The target is the dual-action ribosomal maturation protein DarP from Cellvibrionales.

Target sequence: MTDSDIKNNTDNDNNEEDLVSKSQLKRDSHALQDMGSKLVEMPLGQLAKFNLPDNLKDAITEARRLKNREGKRRQLQYIGKLMRTADISFIEETLERMDHQSQTYRQHFMQLETLRDRLISQGNPVIEELMEKYPTADRQQLRNLQRQAARELELKKAPTASKKIFAYLRQLSE

Starting binder sequence: DDEDDDEDFERLPRLLMRLYDILSDFMSSDEKKEFFKYMFDFYETGDPSAAIKFLKKIKARARQ

Modelled complex:
Amino acid sequence: MTDSDIKNNTDNDNNEEDLVSKSQLKRDSHALQDMGSKLVEMPLGQLAKFNLPDNLKDAITEARRLKNREGKRRQLQYIGKLMRTADISFIEETLERMDHQSQTYRQHFMQLETLRDRLISQGNPVIEELMEKYPTADRQQLRNLQRQAARELELKKAPTASKKIFAYLRQLSE
Amino acid sequence: DDEDDDEDFERLPRLLMRLYDILSDFMSSDEKKEFFKYMFDFYETGDPSAAIKFLKKIKARARQ
């Protein structure tokens, strides 16, 4: 009996296959529109990495030109529809690869900041860690900078050695 | 001019990173990379002006 109450989806318990299908469709439409929005905000040089079909490229270019909020919203909806016929897996993989690279920059910066702070606060144990990790490091330079940075911090002076430590650690990590 | 002596060297970077985290959803991958180039410069020279100008640009775009 297919009382398939598609119109009666107050809680959708009566049609689990319909519920899953409707829920999956809504989720897919949101995901496609979100992907489209990311492509619209992307610098044009990076957009080339996606091998987009011409109709999708044209729609994205138009969305980038639009200043009117309502017009841009409609264009983003249209881009979401065009996404259904594009190579979604490739686009998604490319976005994920680029997002991973962005997180890598943040992670690298935070790691250097943490190393600097640990070096200043802990001294010799961190110097030995750095010598093991970076064989080209100059132990005497690290020790001199660490002592100066710790003294500047204690005396509440300008942290000139702290800046030099960060620059040196960046150099070593390249 | 005491602020340029960076007695608050850690507090300003933390504020900029919090602002970055708030605004990062409005940034492309290249813009996120660009922000960290400015943060590296700030940490090496003590001059935050490029990072601040960049975040103001993103904030203005996000508010339109």

All structures and outcomes below are computed predictions, not experimental measurements.

## Mutant 1: E44M

Binder E44, in helix 2, forms a salt bridge with target R170 and packs against F166 and A167. E44M is predicted to be strongly detrimental relative to the starting design, which serves as the baseline. No reliable binding pose emerges. Methionine cannot pair with the arginine's charge, which probably contributes.

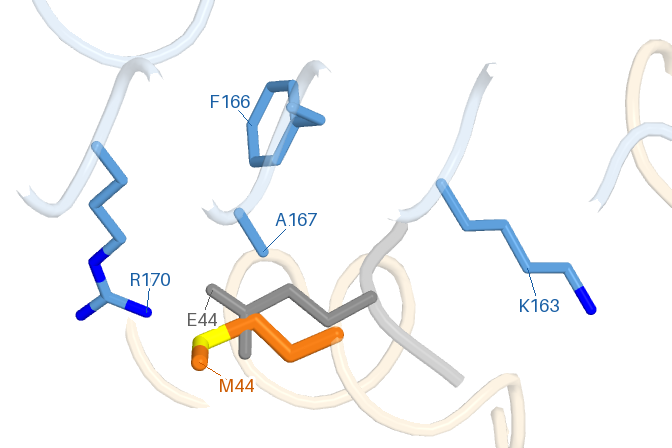
E44M near target K163, F166, A167 and R170, with the old side chain in gray, the new one in orange and target residues in blue. Here and below, any dashes link polar atoms that lie close in one sampled model; the text counts only contacts that most of the models share.

## Mutant 2: S28T

Binder S28, in the loop between helices 1 and 2, rests against target P43. The predicted effect of S28T on binding is neutral. Threonine makes no persistent target contact, suggesting that the contact with P43 is dispensable.

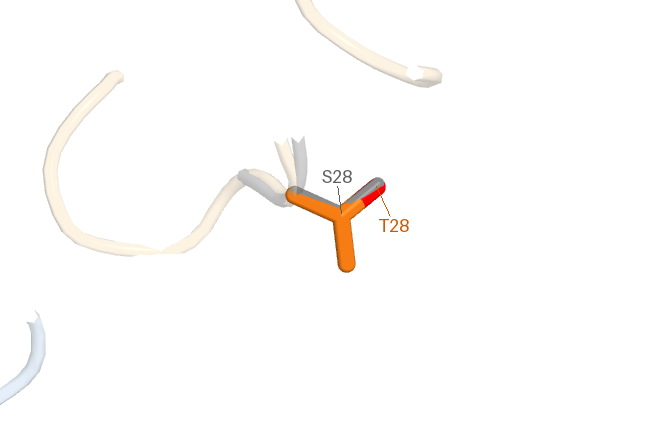
S28T, with the old binder overlaid on the new pose and no target residue near enough to draw.

## Mutant 3: E44S

E44S puts a small polar residue in place of the glutamate that contacts target F166, A167 and R170. The modelled complex appears less stable than the baseline. Serine retains only A167, and binder M17 loses target R106. Binder D41 takes up a salt bridge with R170, but this apparently compensates only in part.

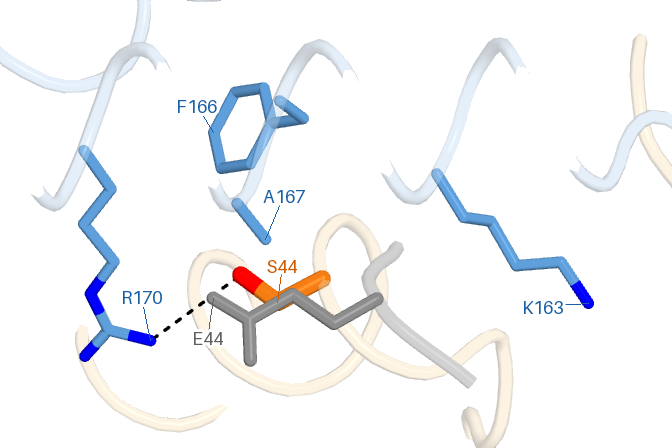
E44S beside target K163, F166, A167 and R170.

## Mutant 4: G46S and R61K

Binder G46, in a loop, only grazes target K163, while R61 in helix 3 has no lasting target contact. Carrying G46S and R61K, the binder is predicted to bind like the baseline. S46 gains a hydrogen bond to K163, and K61 stays out of the interface. The added bond brings the pair no evident benefit.

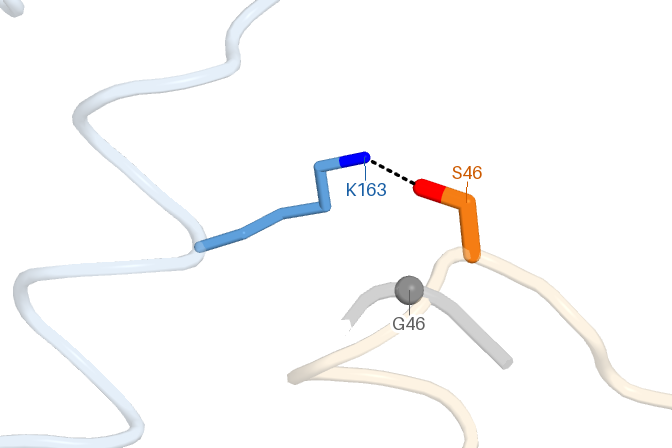
G46S beside target K163.

## Mutant 5: M17G and E44L

Binder M17, in helix 1, packs against target R106, and E44 pairs with target R170. With M17G and E44L, the binder is a far weaker predicted hit than the baseline. It has no well-defined pose. Glycine removes a packing side chain and may loosen the helix, while leucine removes the charge, so either could be responsible.

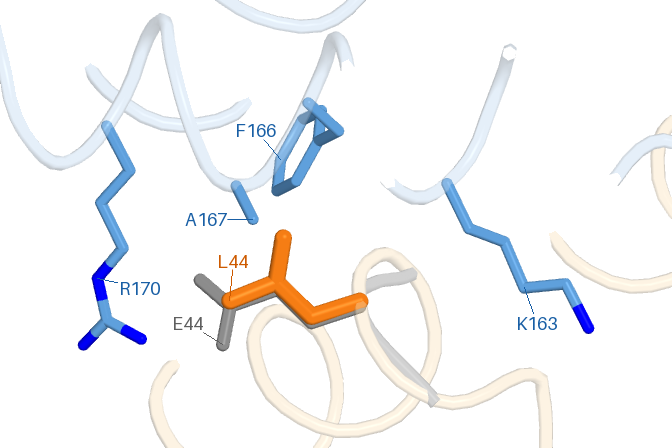
E44L overlaid on the earlier design's pose, with target K163, F166, A167 and R170.

## Mutant 6: Y20I

Binder Y20, in helix 1, makes only marginal contact with target R106. If the binder acquires Y20I, the complex is expected to be much less stable. The mutant cannot be placed on the target with confidence. So faint a contact does not explain this, though the tyrosine may support the binder's own fold.

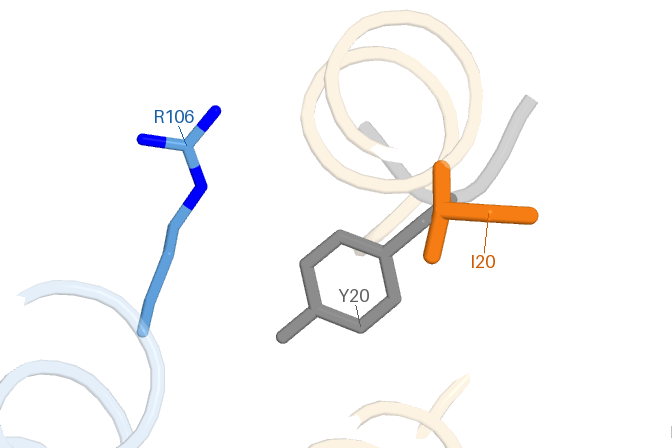
Y20I overlaid on the earlier design's pose, with target R106.

## Mutant 7: E10Y

Binder E10, in helix 1, makes no consistent contact with the target. E10Y is predicted to be beneficial and becomes the baseline.

Y10 packs against target L153 and P159 and hydrogen-bonds to the K157 backbone. The pose shifts: binder S29 gains a hydrogen bond to target D99, and binder K37 meets target Y105. Binder M17 and S28 lose their packing, and K32 loses its salt bridge to D99. The ring probably helps by covering a nonpolar patch that glutamate leaves unused.

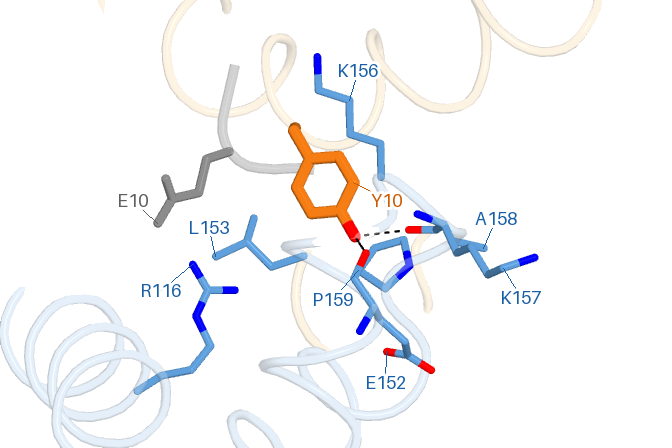
E10Y among target R116, E152, L153, K156, K157, A158 and P159.

## Mutant 8: Y10D and E44Q

Binder Y10 covers target L153 and P159, and E44 pairs with target R170. Together, Y10D and E44Q are computed to be strongly destabilizing for binding. No dependable pose remains. Aspartate lacks the ring, and glutamine keeps glutamate's shape without its charge, but the two effects cannot be separated.

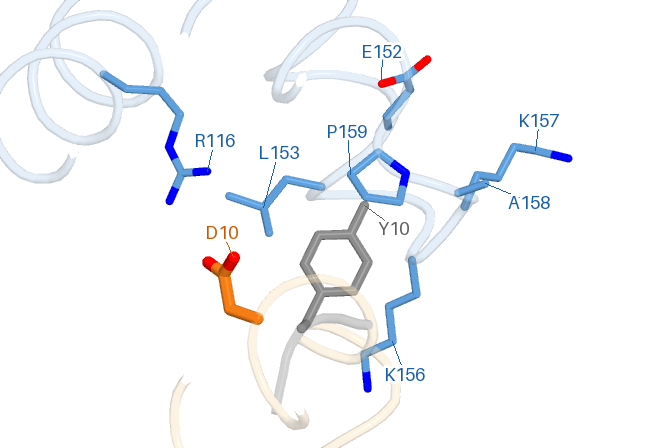
Y10D overlaid on the earlier design's pose, with target R116, E152, L153, K156, K157, A158 and P159.

## Mutant 9: Y10V

Y10V substitutes a short nonpolar side chain for the tyrosine that contacts target L153, K157 and P159. The predicted complex appears less stable than the baseline. Valine holds no target contact, and the binder's S29 hydrogen bond and K37 packing disappear. Nonpolar character alone seems insufficient without the reach of tyrosine.

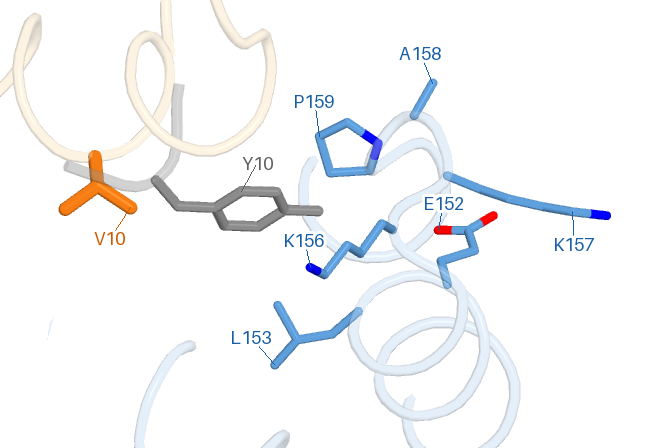
Y10V near target E152, L153, K156, K157, A158 and P159.

## Mutant 10: Y10Q and F40D

Binder Y10 lies on target L153 and P159, while F40 in helix 2 packs against target Y105, H108, F109, F166 and R170. Carrying Y10Q and F40D, the binder is predicted to bind far worse than the baseline. Its placement becomes uncertain. Burying aspartate against a largely aromatic surface is probably costly, although losing the Y10 ring may also contribute.

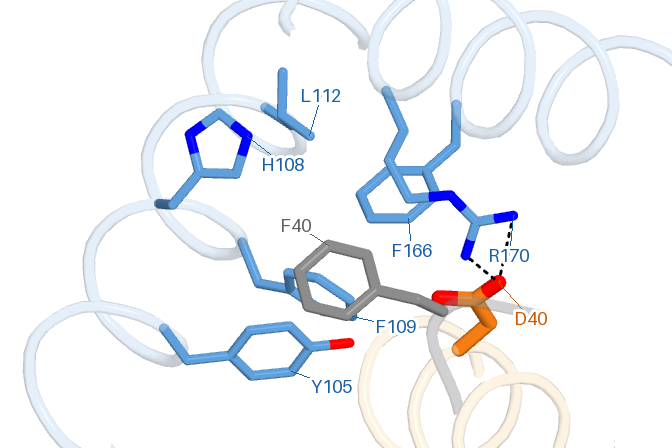
F40D with target Y105, H108, F109, L112, F166 and R170.

## Mutant 11: E44Y

E44Y places an aromatic ring where the binder's glutamate meets target F166, A167 and R170. This mutant is a much weaker predicted hit than the baseline. It yields no convincing pose. As with methionine and serine, loss of the negative charge is the likely cause, and bulk may add to the cost.

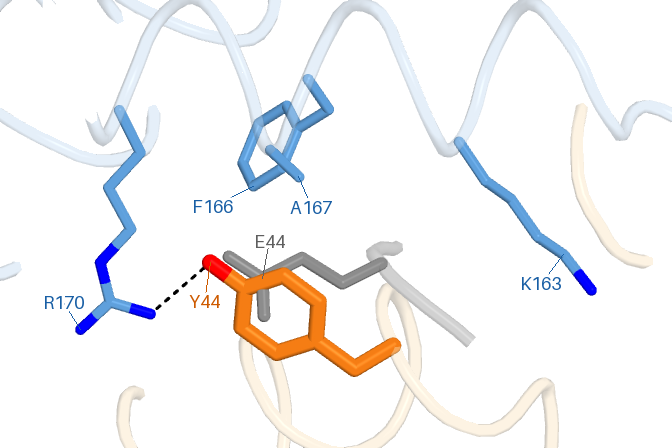
E44Y beside target K163, F166, A167 and R170.

## Mutant 12: Y43H

Binder Y43, in helix 2, packs against target F109, E113, R116 and F166 and hydrogen-bonds to E113. With Y43H, the complex is expected to be more stable, and this mutant becomes the baseline.

Histidine keeps all these contacts except R116. Binder Y10 gains a hydrogen bond to target S162, and binder M17 packs against target R106 and F109. Meanwhile, binder S29 loses target M98 and D99, and D30 loses its hydrogen bond to target Q46. The smaller ring may let helix 1 settle closer while preserving the bond to E113.

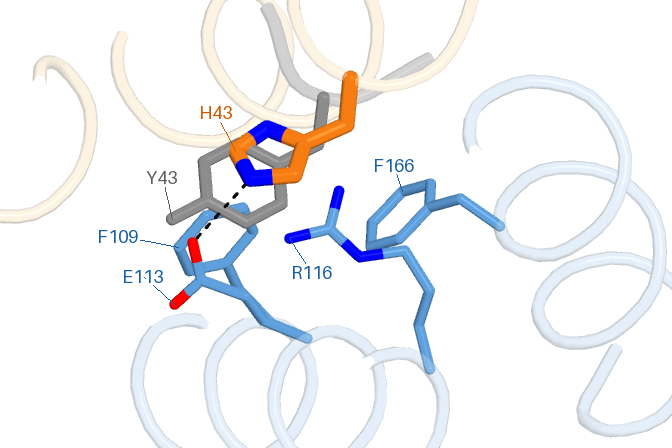
Y43H with target F109, E113, R116 and F166.

## Mutant 13: E3I and E44A

Binder E3, in helix 1, packs against and forms a salt bridge with target K156, while E44 pairs with target R170. The combination of E3I and E44A is predicted to be detrimental. I3 loses contact, and A44 only brushes target K163, F166 and A167. Binder S29 and D30 regain target M98 and Q46, respectively, which apparently does not offset the lost charge pairs.

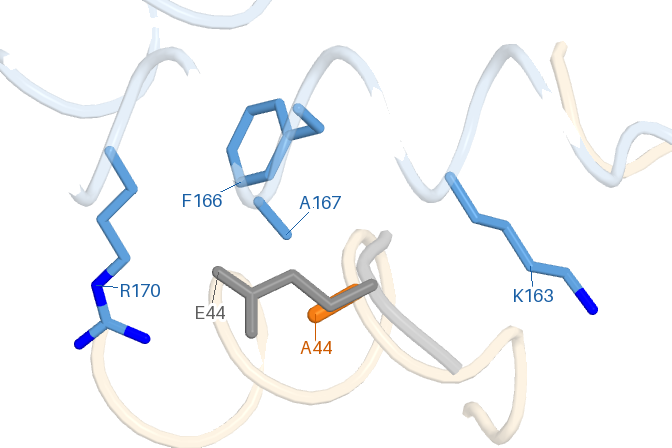
E44A beside target K163, F166, A167 and R170.

## Mutant 14: Y10E and Y20W

Binder Y10 contacts target L153, P159 and S162, whereas Y20 just reaches target R106. The predicted effect of Y10E with Y20W is strongly destabilizing. E10 only skims L153. W20 packs against R106, but binder M17 loses both R106 and F109, and new packing by binder S29, D30 and K37 does not compensate. Losing the Y10 ring probably hurts, and tryptophan may also displace M17.

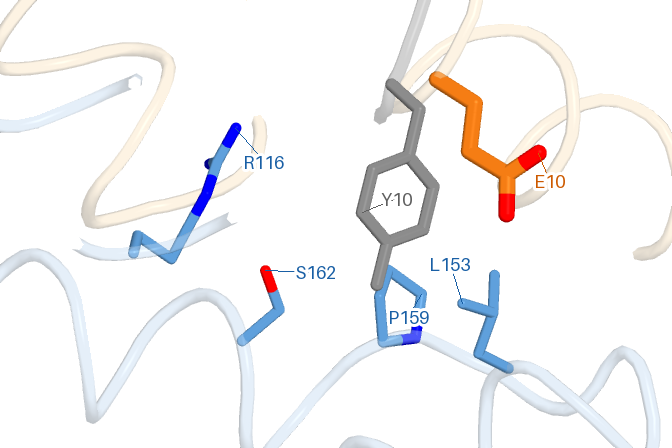
Y10E near target R116, L153, P159 and S162.

## Mutant 15: D5T

Binder D5, early in helix 1, has no sustained target contact. Carrying D5T, the modelled complex appears about as stable as the baseline. Threonine also stays clear of the target, which probably explains the tolerance. Binder S29 and D30 recover contacts with target M98 and Q46 without evident benefit.

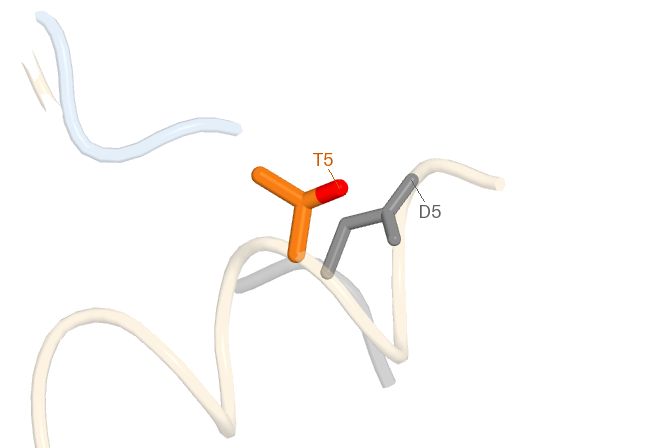
D5T, with no target residue near enough to draw.

## Mutant 16: D6Y

Binder D6, in helix 1, hydrogen-bonds to the backbone of target A158 and packs against P159. With D6Y, the binder is predicted to bind much like the baseline. Y6 packs against target L153 and K156 instead. Binder D2 gains target K157, and binder F9 gains target R116 and S162. The new packing seems to roughly balance the contacts given up.

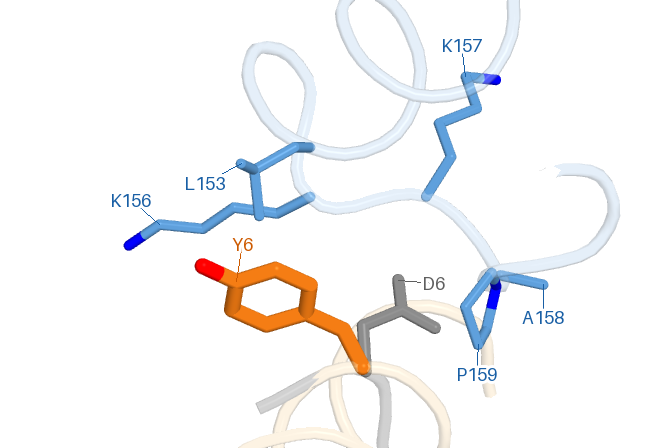
D6Y with target L153, K156, K157, A158 and P159.

## Mutant 17: K32V

Binder K32, in helix 2, packs against target S102. The K32V mutant is a far weaker predicted hit than the baseline. No credible pose is found. The lost contact hardly explains so large an effect, though valine's branching near the backbone may disturb the helix.

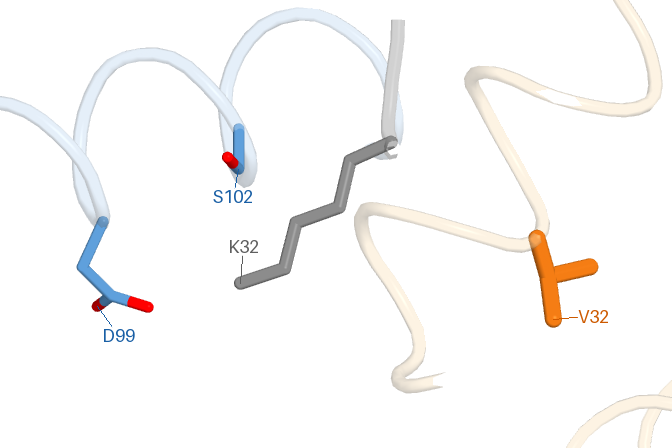
K32V overlaid on the earlier design's pose, with target D99 and S102.

## Mutant 18: S29L and D30E

At the start of helix 2, binder S29 lightly touches target Q46 and Q101, and D30 has no stable target contact. With S29L and D30E, the complex is expected to be more stable, and both mutations enter the baseline.

L29 packs against target Q101, S102 and Y105, and its backbone hydrogen-bonds to Q46. E30 remains out of contact. Binder F26 meets target E41 and binder D41 pairs with target R170, although binder D25 now lies near the like charge of E41. Leucine's added packing is a plausible cause, but neither mutation is tested alone.

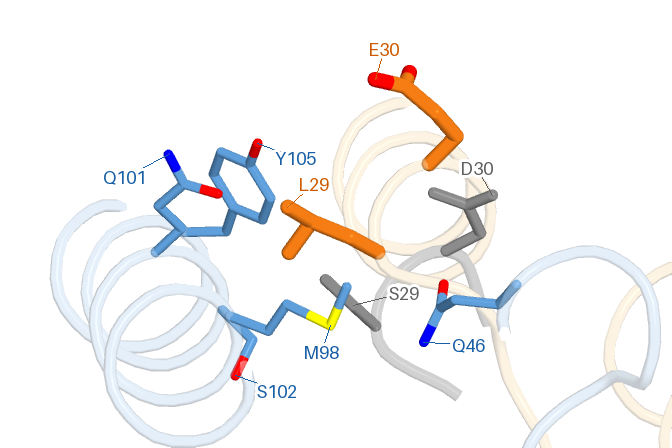
S29L and D30E with target Q46, M98, Q101, S102 and Y105.

## Mutant 19: D6Y

In this baseline, binder D6 packs against target A158 and P159 and hydrogen-bonds to the A158 backbone. D6Y is predicted to be essentially inconsequential and is not kept. Y6 again packs against target L153 and K156, and binder D2 reaches target K157. The exchange of contacts appears even in both backgrounds.

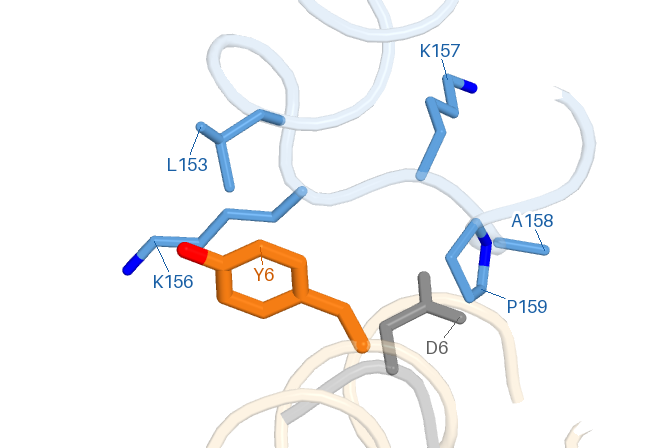
D6Y near target L153, K156, K157, A158 and P159.

## Best design and what the predictions favor

The best design is mutant 18, which carries E10Y, S29L, D30E and Y43H. It has a confidently modelled interface and is predicted to bind far better than the starting design.

Final binder sequence: DDEDDDEDFYRLPRLLMRLYDILSDFMSLEEKKEFFKYMFDFHETGDPSAAIKFLKKIKARARQ

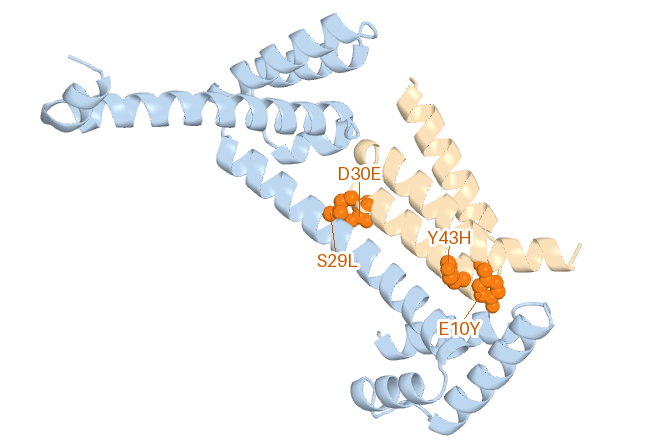
The final complex, with the target in pale blue, the binder in pale orange and side chains that differ from the start as orange spheres.

The predictions favor a nonpolar core in which binder M17, F36, M39 and F40 surround target F109, with F36 also reaching target Y105 and F40 reaching F166. Beside this core, binder position 43 does better with histidine than tyrosine, keeping its hydrogen bond to target E113. Position 10 favors tyrosine, which spans target L153 and P159 and bonds to S162. Leucine at 29, introduced together with glutamate at 30, extends the packing to target Q101, S102 and Y105.

Acidic side chains meet the target's arginines: binder D21 pairs with R106, and D41 and E44 pair with R170. Every mutant lacking E44 is predicted to bind worse, so that glutamate is best retained.

The predictions also argue against valine at binder position 10 or 32 and isoleucine at 20. Aspartate at 40 and small or acidic polar residues at 10 look unfavorable too, though that evidence comes from double mutants. The mutations tried at binder positions 5, 6, 28, 46 and 61 make little predicted difference, even where they add contacts.